Scientist: The target is a DUF2695 domain-containing protein from Nocardioides, and the binder is a nanobody.

Target sequence: MVEPSESECLLCFLRRAVAGDGCAHTWEHVLRFREARVPRAVGLEQRLLGVGARCDCTVLERGFWPARALWQRDLDTDELTEPTPWPGCAGVGATSARPCAHWVRRTRWDVPSGW

Starting nanobody: QVQLQESGGGLVQAGGSLRLSCAASGNISSIYRYGWYRQAPGKERELVASINKKGNTDYADSVKGRFTISRDNAKNTVYLQMNSLKPEDTAVYYCAATNSRFRFGGKYAARDYRYWGQGTQVTVSS

The predicted pose of the binder on its target:
Amino acid sequence: MVEPSESECLLCFLRRAVAGDGCAHTWEHVLRFREARVPRAVGLEQRLLGVGARCDCTVLERGFWPARALWQRDLDTDELTEPTPWPGCAGVGATSARPCAHWVRRTRWDVPSGW
Amino acid sequence: QVQLQESGGGLVQAGGSLRLSCAASGNISSIYRYGWYRQAPGKERELVASINKKGNTDYADSVKGRFTISRDNAKNTVYLQMNSLKPEDTAVYYCAATNSRFRFGGKYAARDYRYWGQGTQVTVSS
Repeated sequence: MVEPSESECLLCFLRRAVAGDGCAHTWEHVLRFREARVPRAVGLEQRLLGVGARCDCTVLERGFWPARALWQRDLDTDELTEPTPWPGCAGVGATSARPCAHWVRRTRWDVPSGW
Repeated sequence: QVQLQESGGGLVQAGGSLRLSCAASGNISSIYRYGWYRQAPGKERELVASINKKGNTDYADSVKGRFTISRDNAKNTVYLQMNSLKPEDTAVYYCAATNSRFRFGGKYAARDYRYWGQGTQVTVSS
């Protein structure tokens, strides 16, 4: 069972947890993070609904991009992807539920067309 | 200013085949990726197949081995060959296009596609 690290942000934790333990299409991993790191953040799921997420895996799929400085070009497809290996968490405060500097909020209007 | 026009949908018996076409017009030189999506009643729109400018393809697990996406650059048309059709393939099929080169987590989200066709109904009877 994957557990959040002391300074690890929610999104870096979810990336590890979904990769290791999968997604049951629930908030299981989000709730584990809240209980372990930010138990007072009772509105966390509500805020994640606001970014388009409906479960652990859709937080990443729908809500956020890797920061632009981390993008890598896949030489075979010429596509831009997240780094492999993932560089880990940039760190957040002990009571923070916010993304670390490795993530940016994605919105329809901020879809990177900047190619 | 990209227009996408689907054709080739219809009613087909289970086990049968259909070929969908998507004719693209307008400022299509900027398009990097075409995708076929489908939506059954009461369900979210899901990726079926995509093809990029270099010819790389991607497929949903549920259609691998049965469906083939291809493109004809001379005709500016994208095809979806659908073989061994099942009743669960029944849906409205949409052609979509984007100039985005992003693939995060090995997936392409529907919200990343800027241009959409009107859809064509595919119905597979048992």

What is the site like?

Colleague: It includes an acidic stretch from target Asp78 to Glu82, hydrophobic residues such as Trp65 and Leu80, and several arginines. The nanobody reaches it mainly through CDR3. Numbering is sequential along each chain. All structures and outcomes here are computed predictions, not measurements.

Scientist: Give me a call on tyrosine in place of Lys107 in CDR3: keep, cut, or indifferent?

Colleague: Indifferent; predicted binding is flat. The lysine forms a salt bridge with target Glu61, while tyrosine finds no lasting partner, so that bridge seems dispensable.

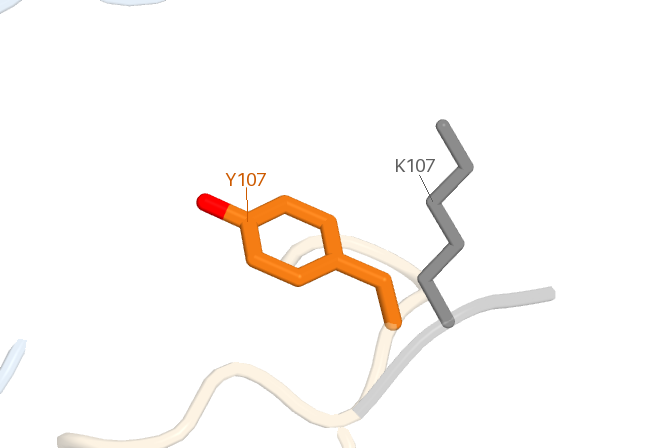
Tyrosine in place of Lys107, old side chain gray and new orange, with no target residue (blue in close-ups) near enough to draw. Here and below, any dashes link polar atoms that lie close in one sampled model; the description keeps to bonds found in a majority of the models.

Scientist: What verdict would you give serine in place of Ala109, glutamate in place of Ala110 and phenylalanine in place of Tyr113, together?

Colleague: Neutral; modelled binding holds level. None of the old CDR3 residues steadily engages the target, and of the new ones only Ser109 grazes it, at target Glu61 and Arg106.

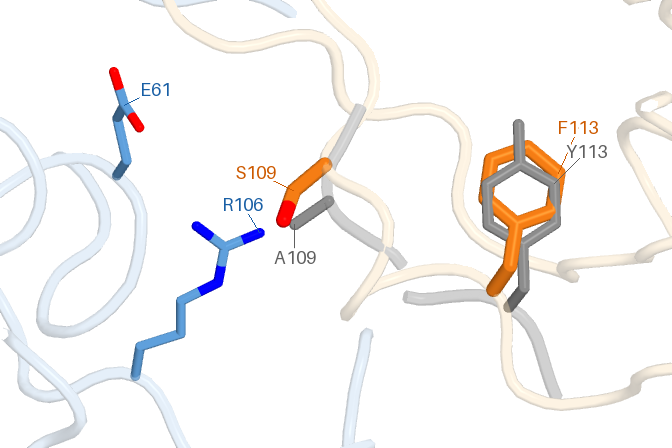
Serine in place of Ala109 and phenylalanine in place of Tyr113, with target Glu61 and Arg106.

Scientist: Would histidine in place of Tyr108 likely compromise the binder's hold?

Colleague: Unlikely; the predicted hold stays the same. The tyrosine lies against target Glu79 and hydrogen-bonds to it, whereas histidine only brushes it, apparently at little cost.

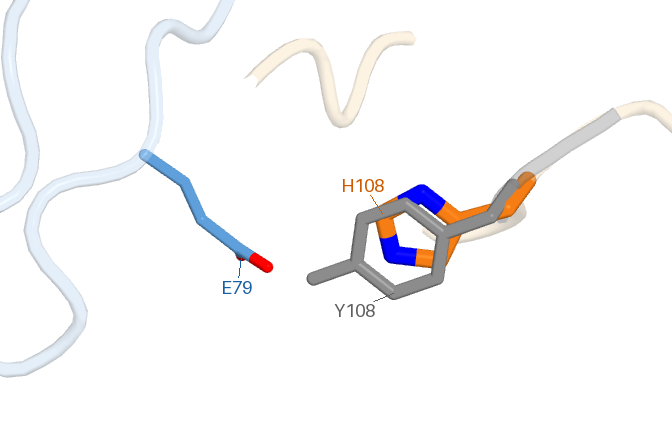
Histidine in place of Tyr108, with target Glu79.

Scientist: Your call on tryptophan in place of Phe104?

Colleague: Indifferent; computed binding is about the same. Phenylalanine rests against target Trp65, Pro66 and Glu82. The mutant's placement is too uncertain to say how the larger ring fits.

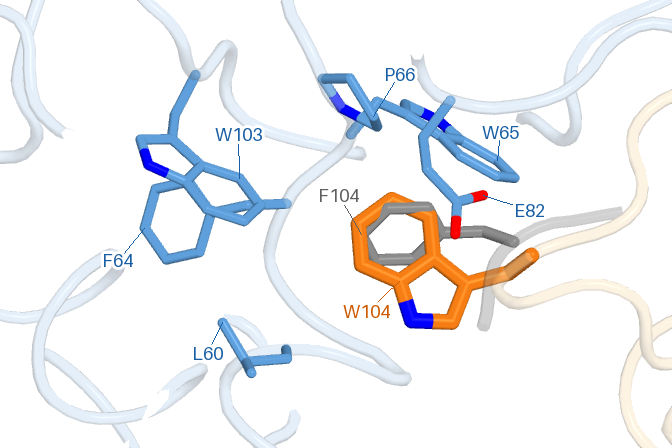
Tryptophan in place of Phe104, with target Trp65, Pro66 and Glu82.

Scientist: What is the verdict on isoleucine in place of Phe102?

Colleague: Favourable; predicted binding goes up, and this mutant replaces the starting design as the current lead. Isoleucine keeps the ring's contacts with target Trp65, Leu80 and Pro112, but not Trp71. Elsewhere, binder Arg114 meets target Trp109. A smaller, branched side chain may fit this hydrophobic patch more easily.

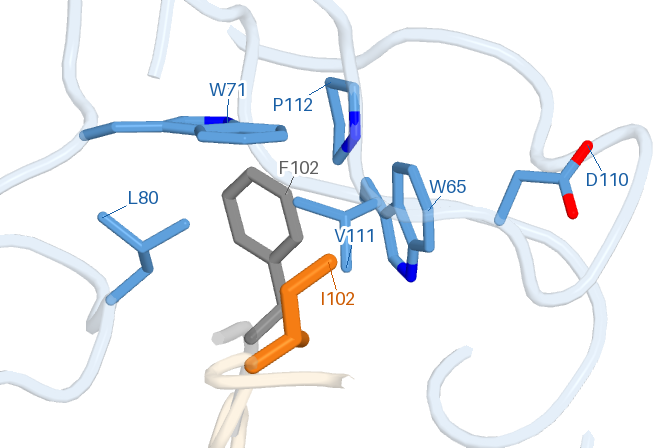
Isoleucine in place of Phe102, with target Trp65, Trp71, Leu80 and Pro112.

Scientist: Would combining arginine in place of Lys54, glycine in place of Arg101 and leucine in place of Tyr108 compromise the hold?

Colleague: Yes, the prediction is far worse. In the current lead, Lys54 in CDR2 touches target Thr77, and binder Tyr108 hydrogen-bonds to target Glu79. Binder Arg101 makes a salt bridge with target Asp78 and a backbone hydrogen bond with target Leu80. The mutant cannot be placed reliably. Glycine might loosen CDR3, but no single change can be blamed.

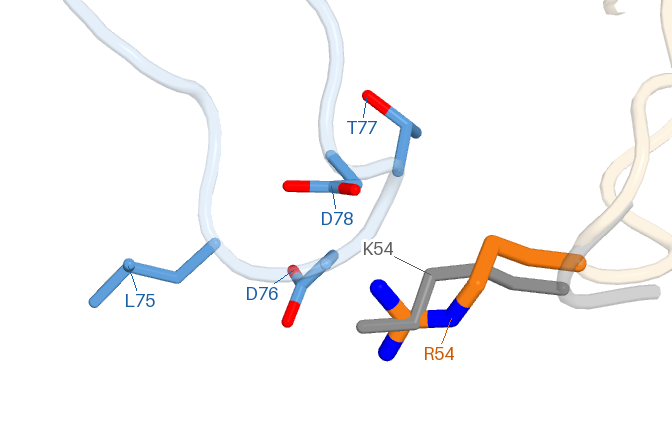
Arginine in place of Lys54, with target Leu75 through Asp78.

Scientist: Keep, cut, or indifferent on glycine in place of Asn56?

Colleague: Indifferent; expected binding is flat. This CDR2 position loses its contact with target Thr77, which appears to contribute little.

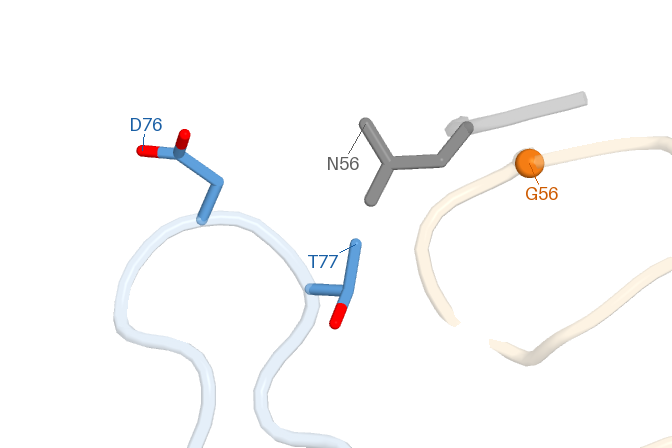
Glycine in place of Asn56, with target Asp76 and Thr77.

Scientist: How would you judge aspartate in place of Tyr108?

Colleague: Neutral; predicted binding hardly moves. The hydrogen bond and packing with target Glu79 both disappear. As with histidine, the binder seems to manage without them.

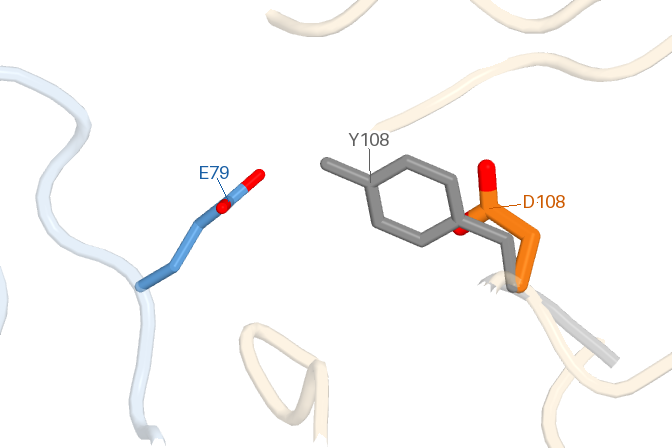
Aspartate in place of Tyr108, with target Glu79.

Scientist: Is aspartate in place of Asn99 likely to weaken the hold?

Colleague: Unlikely; the modelled hold is unchanged. This CDR3 asparagine only skims target Trp109 and Val111, so little is lost when aspartate makes no stable contact.

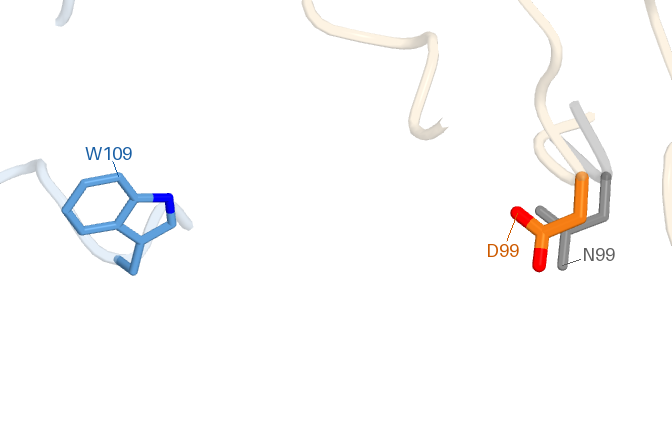
Aspartate in place of Asn99, with target Trp109.

Scientist: Give me a call on phenylalanine in place of Gly105.

Colleague: Keep; predicted binding improves. The backbone hydrogen bond to target Glu82 survives, and the new ring settles against target Arg15, Pro66, Glu82, Trp86 and Trp103. It probably buries surface that glycine, lacking a side chain, leaves open. Phe105 joins Ile102 in the current lead.

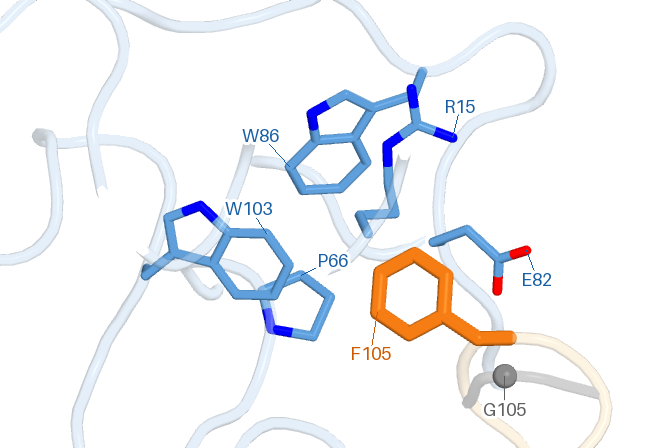
Phenylalanine in place of Gly105, with target Arg15, Pro66, Glu82, Trp86 and Trp103.

Scientist: Your verdict on glutamate in place of Asn99?

Colleague: Neutral; computed binding is flat. The asparagine has no regular partner in the current lead, and the longer glutamate only just reaches target Val111.

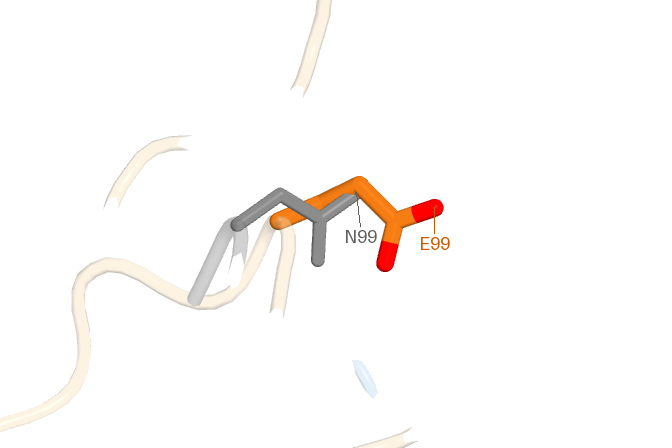
Glutamate in place of Asn99, with no target residue near enough to draw.

Scientist: Would aspartate in place of Phe105 compromise the hold?

Colleague: Yes, it is predicted to. The backbone still bonds to target Glu82, but the ring's packing is gone and a negative charge sits beside that glutamate. Lost burial and repulsion may both contribute.

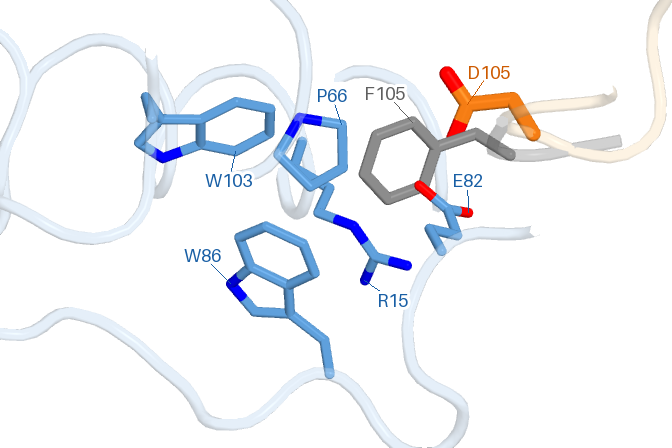
Aspartate in place of Phe105, with target Pro66, Glu82, Trp86 and Trp103.

Scientist: What is your call on tyrosine in place of Asn56, glutamine in place of Arg101 and histidine in place of Phe104, in one mutant?

Colleague: Cut; predicted binding worsens. Binder Tyr56 engages target Asp76 and Thr77, where asparagine barely reaches. Binder Gln101 keeps the backbone bond to target Leu80 but loses the salt bridge to Asp78. Binder His104 gains hydrogen bonds while giving up packing with target Pro66, Trp71 and Thr81. The new polar contacts may not repay those losses, though the changes cannot be judged separately.

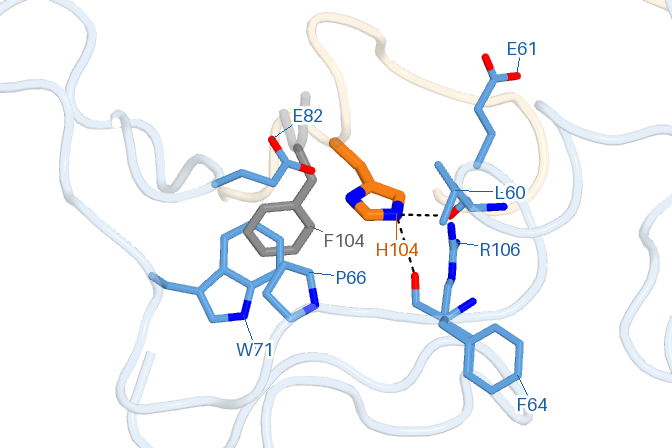
Histidine in place of Phe104, with target Leu60, Glu61, Phe64 and Glu82.

Scientist: What verdict does glutamine in place of Tyr32 get?

Colleague: Neutral; modelled binding stays level. This CDR1 tyrosine hydrogen-bonds to target Glu79 and the backbone of target Thr77. Glutamine keeps neither bond, suggesting they are optional.

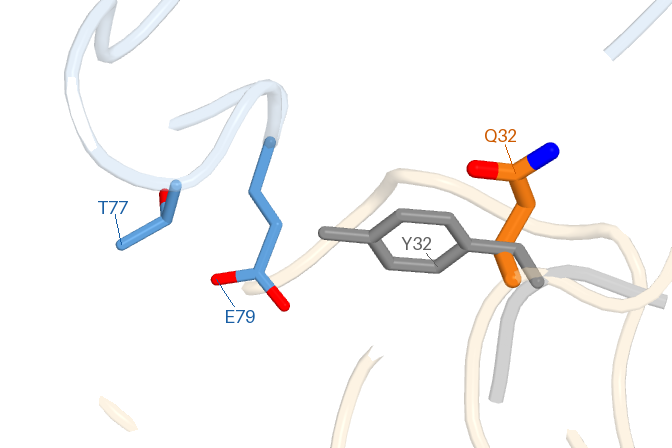
Glutamine in place of Tyr32, with target Thr77 and Glu79.

Scientist: Would leucine in place of Phe104 loosen the hold?

Colleague: Yes; the computed hold weakens. Both side chains touch target Trp65, Pro66, Trp71, Thr81 and Glu82, so the contacts don't explain it. Perhaps a large, flat ring fits better, which would agree with tryptophan being tolerated earlier.

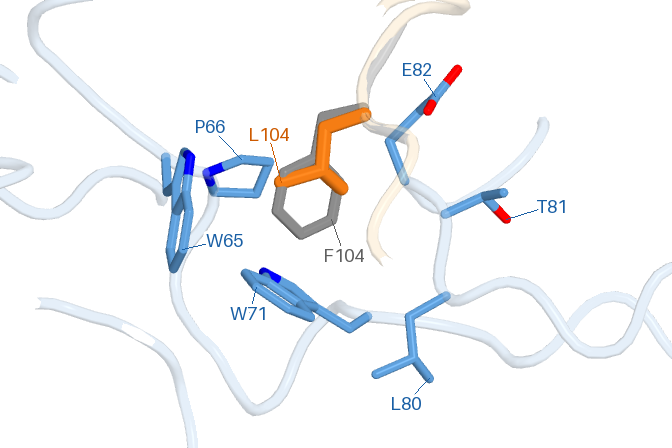
Leucine in place of Phe104, with target Trp65, Pro66, Trp71 and Glu82.

Scientist: Keep, cut, or indifferent on phenylalanine in place of Tyr32, tyrosine in place of Lys107 and tyrosine in place of Arg111, together?

Colleague: Keep; predicted binding improves, and all three enter the current lead. Binder Phe32 loses the tyrosine's hydrogen bonds but lies against target Asp78 and Glu79. Binder position 107 trades a faint touch on target Glu61 for faint ones on Val18 and Cys57. Binder Tyr111 rests on target Arg62 and Arg108, replacing an arginine that bonds to the target's backbone but crowds target Arg106 with like charge. Easing that repulsion may help, although no mutant isolates it.

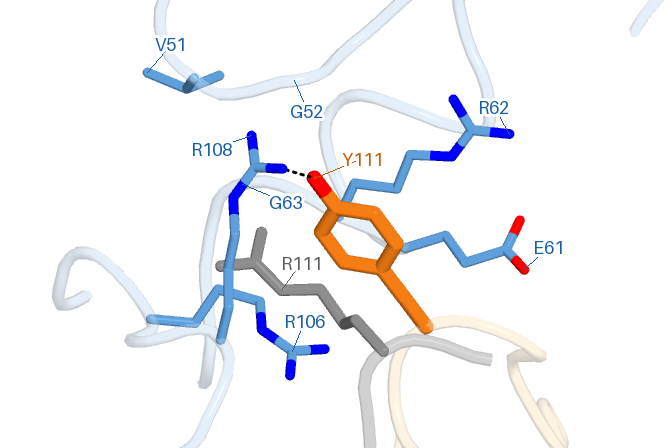
Tyrosine in place of Arg111, with target Arg62, Arg106 and Arg108.

Scientist: What verdict would you give tyrosine in place of Arg101?

Colleague: Unfavourable; expected binding goes down. Tyrosine preserves the backbone bond to target Leu80 and reaches target Trp115, but loses the packing on Leu80 and the salt bridge to target Asp78. Arginine's charge seems useful here, even with target Arg73 nearby.

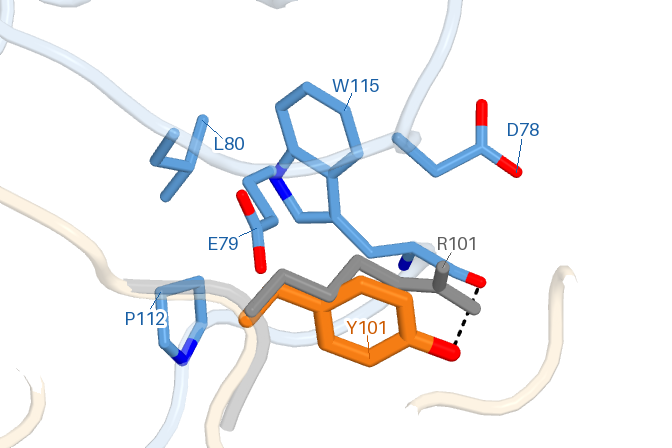
Tyrosine in place of Arg101, with target Asp78, Leu80 and Trp115.

Scientist: Which design comes out best overall?

Colleague: The one carrying Phe32, Ile102, Phe105, Tyr107 and Tyr111. It is predicted to bind far better than the start, with moderate confidence in its modelled interface.

Final nanobody: QVQLQESGGGLVQAGGSLRLSCAASGNISSIFRYGWYRQAPGKERELVASINKKGNTDYADSVKGRFTISRDNAKNTVYLQMNSLKPEDTAVYYCAATNSRIRFFGYYAAYDYRYWGQGTQVTVSS

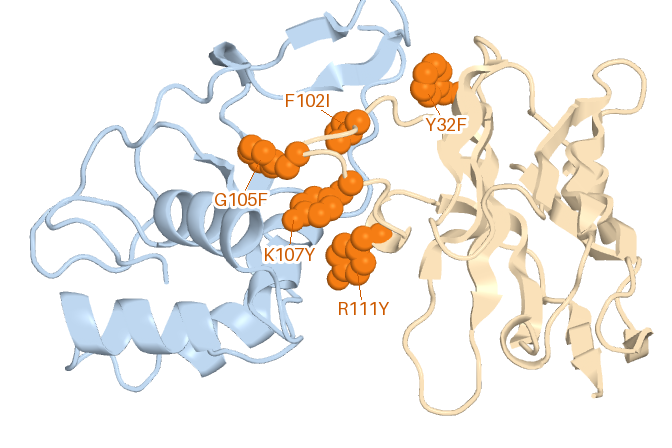
The whole final complex, target pale blue and binder pale orange, with side chains that differ from the start as orange spheres.

Scientist: So what does this target want from a binder?

Colleague: The predictions favour an interface carried by binder positions 101 to 105, whose backbone hydrogen-bonds to target Leu80 and Glu82. They favour arginine at 101 facing target Asp78, isoleucine at 102 against target Trp65 and Leu80, a large aromatic ring at 104 by target Trp65 and Pro66, and phenylalanine at 105 reaching target Trp86 and Trp103. Binder Arg103 pairs with target Glu79, though no mutant tests it. Tyrosine at 111 may suit the target's arginines, but that evidence comes from a combined change.

Binder positions 32, 56, 99, 107 and 108 tolerate the single changes tried. The predictions argue against giving up the salt bridge at 101, using leucine at 104, or putting aspartate at 105 beside target Glu82.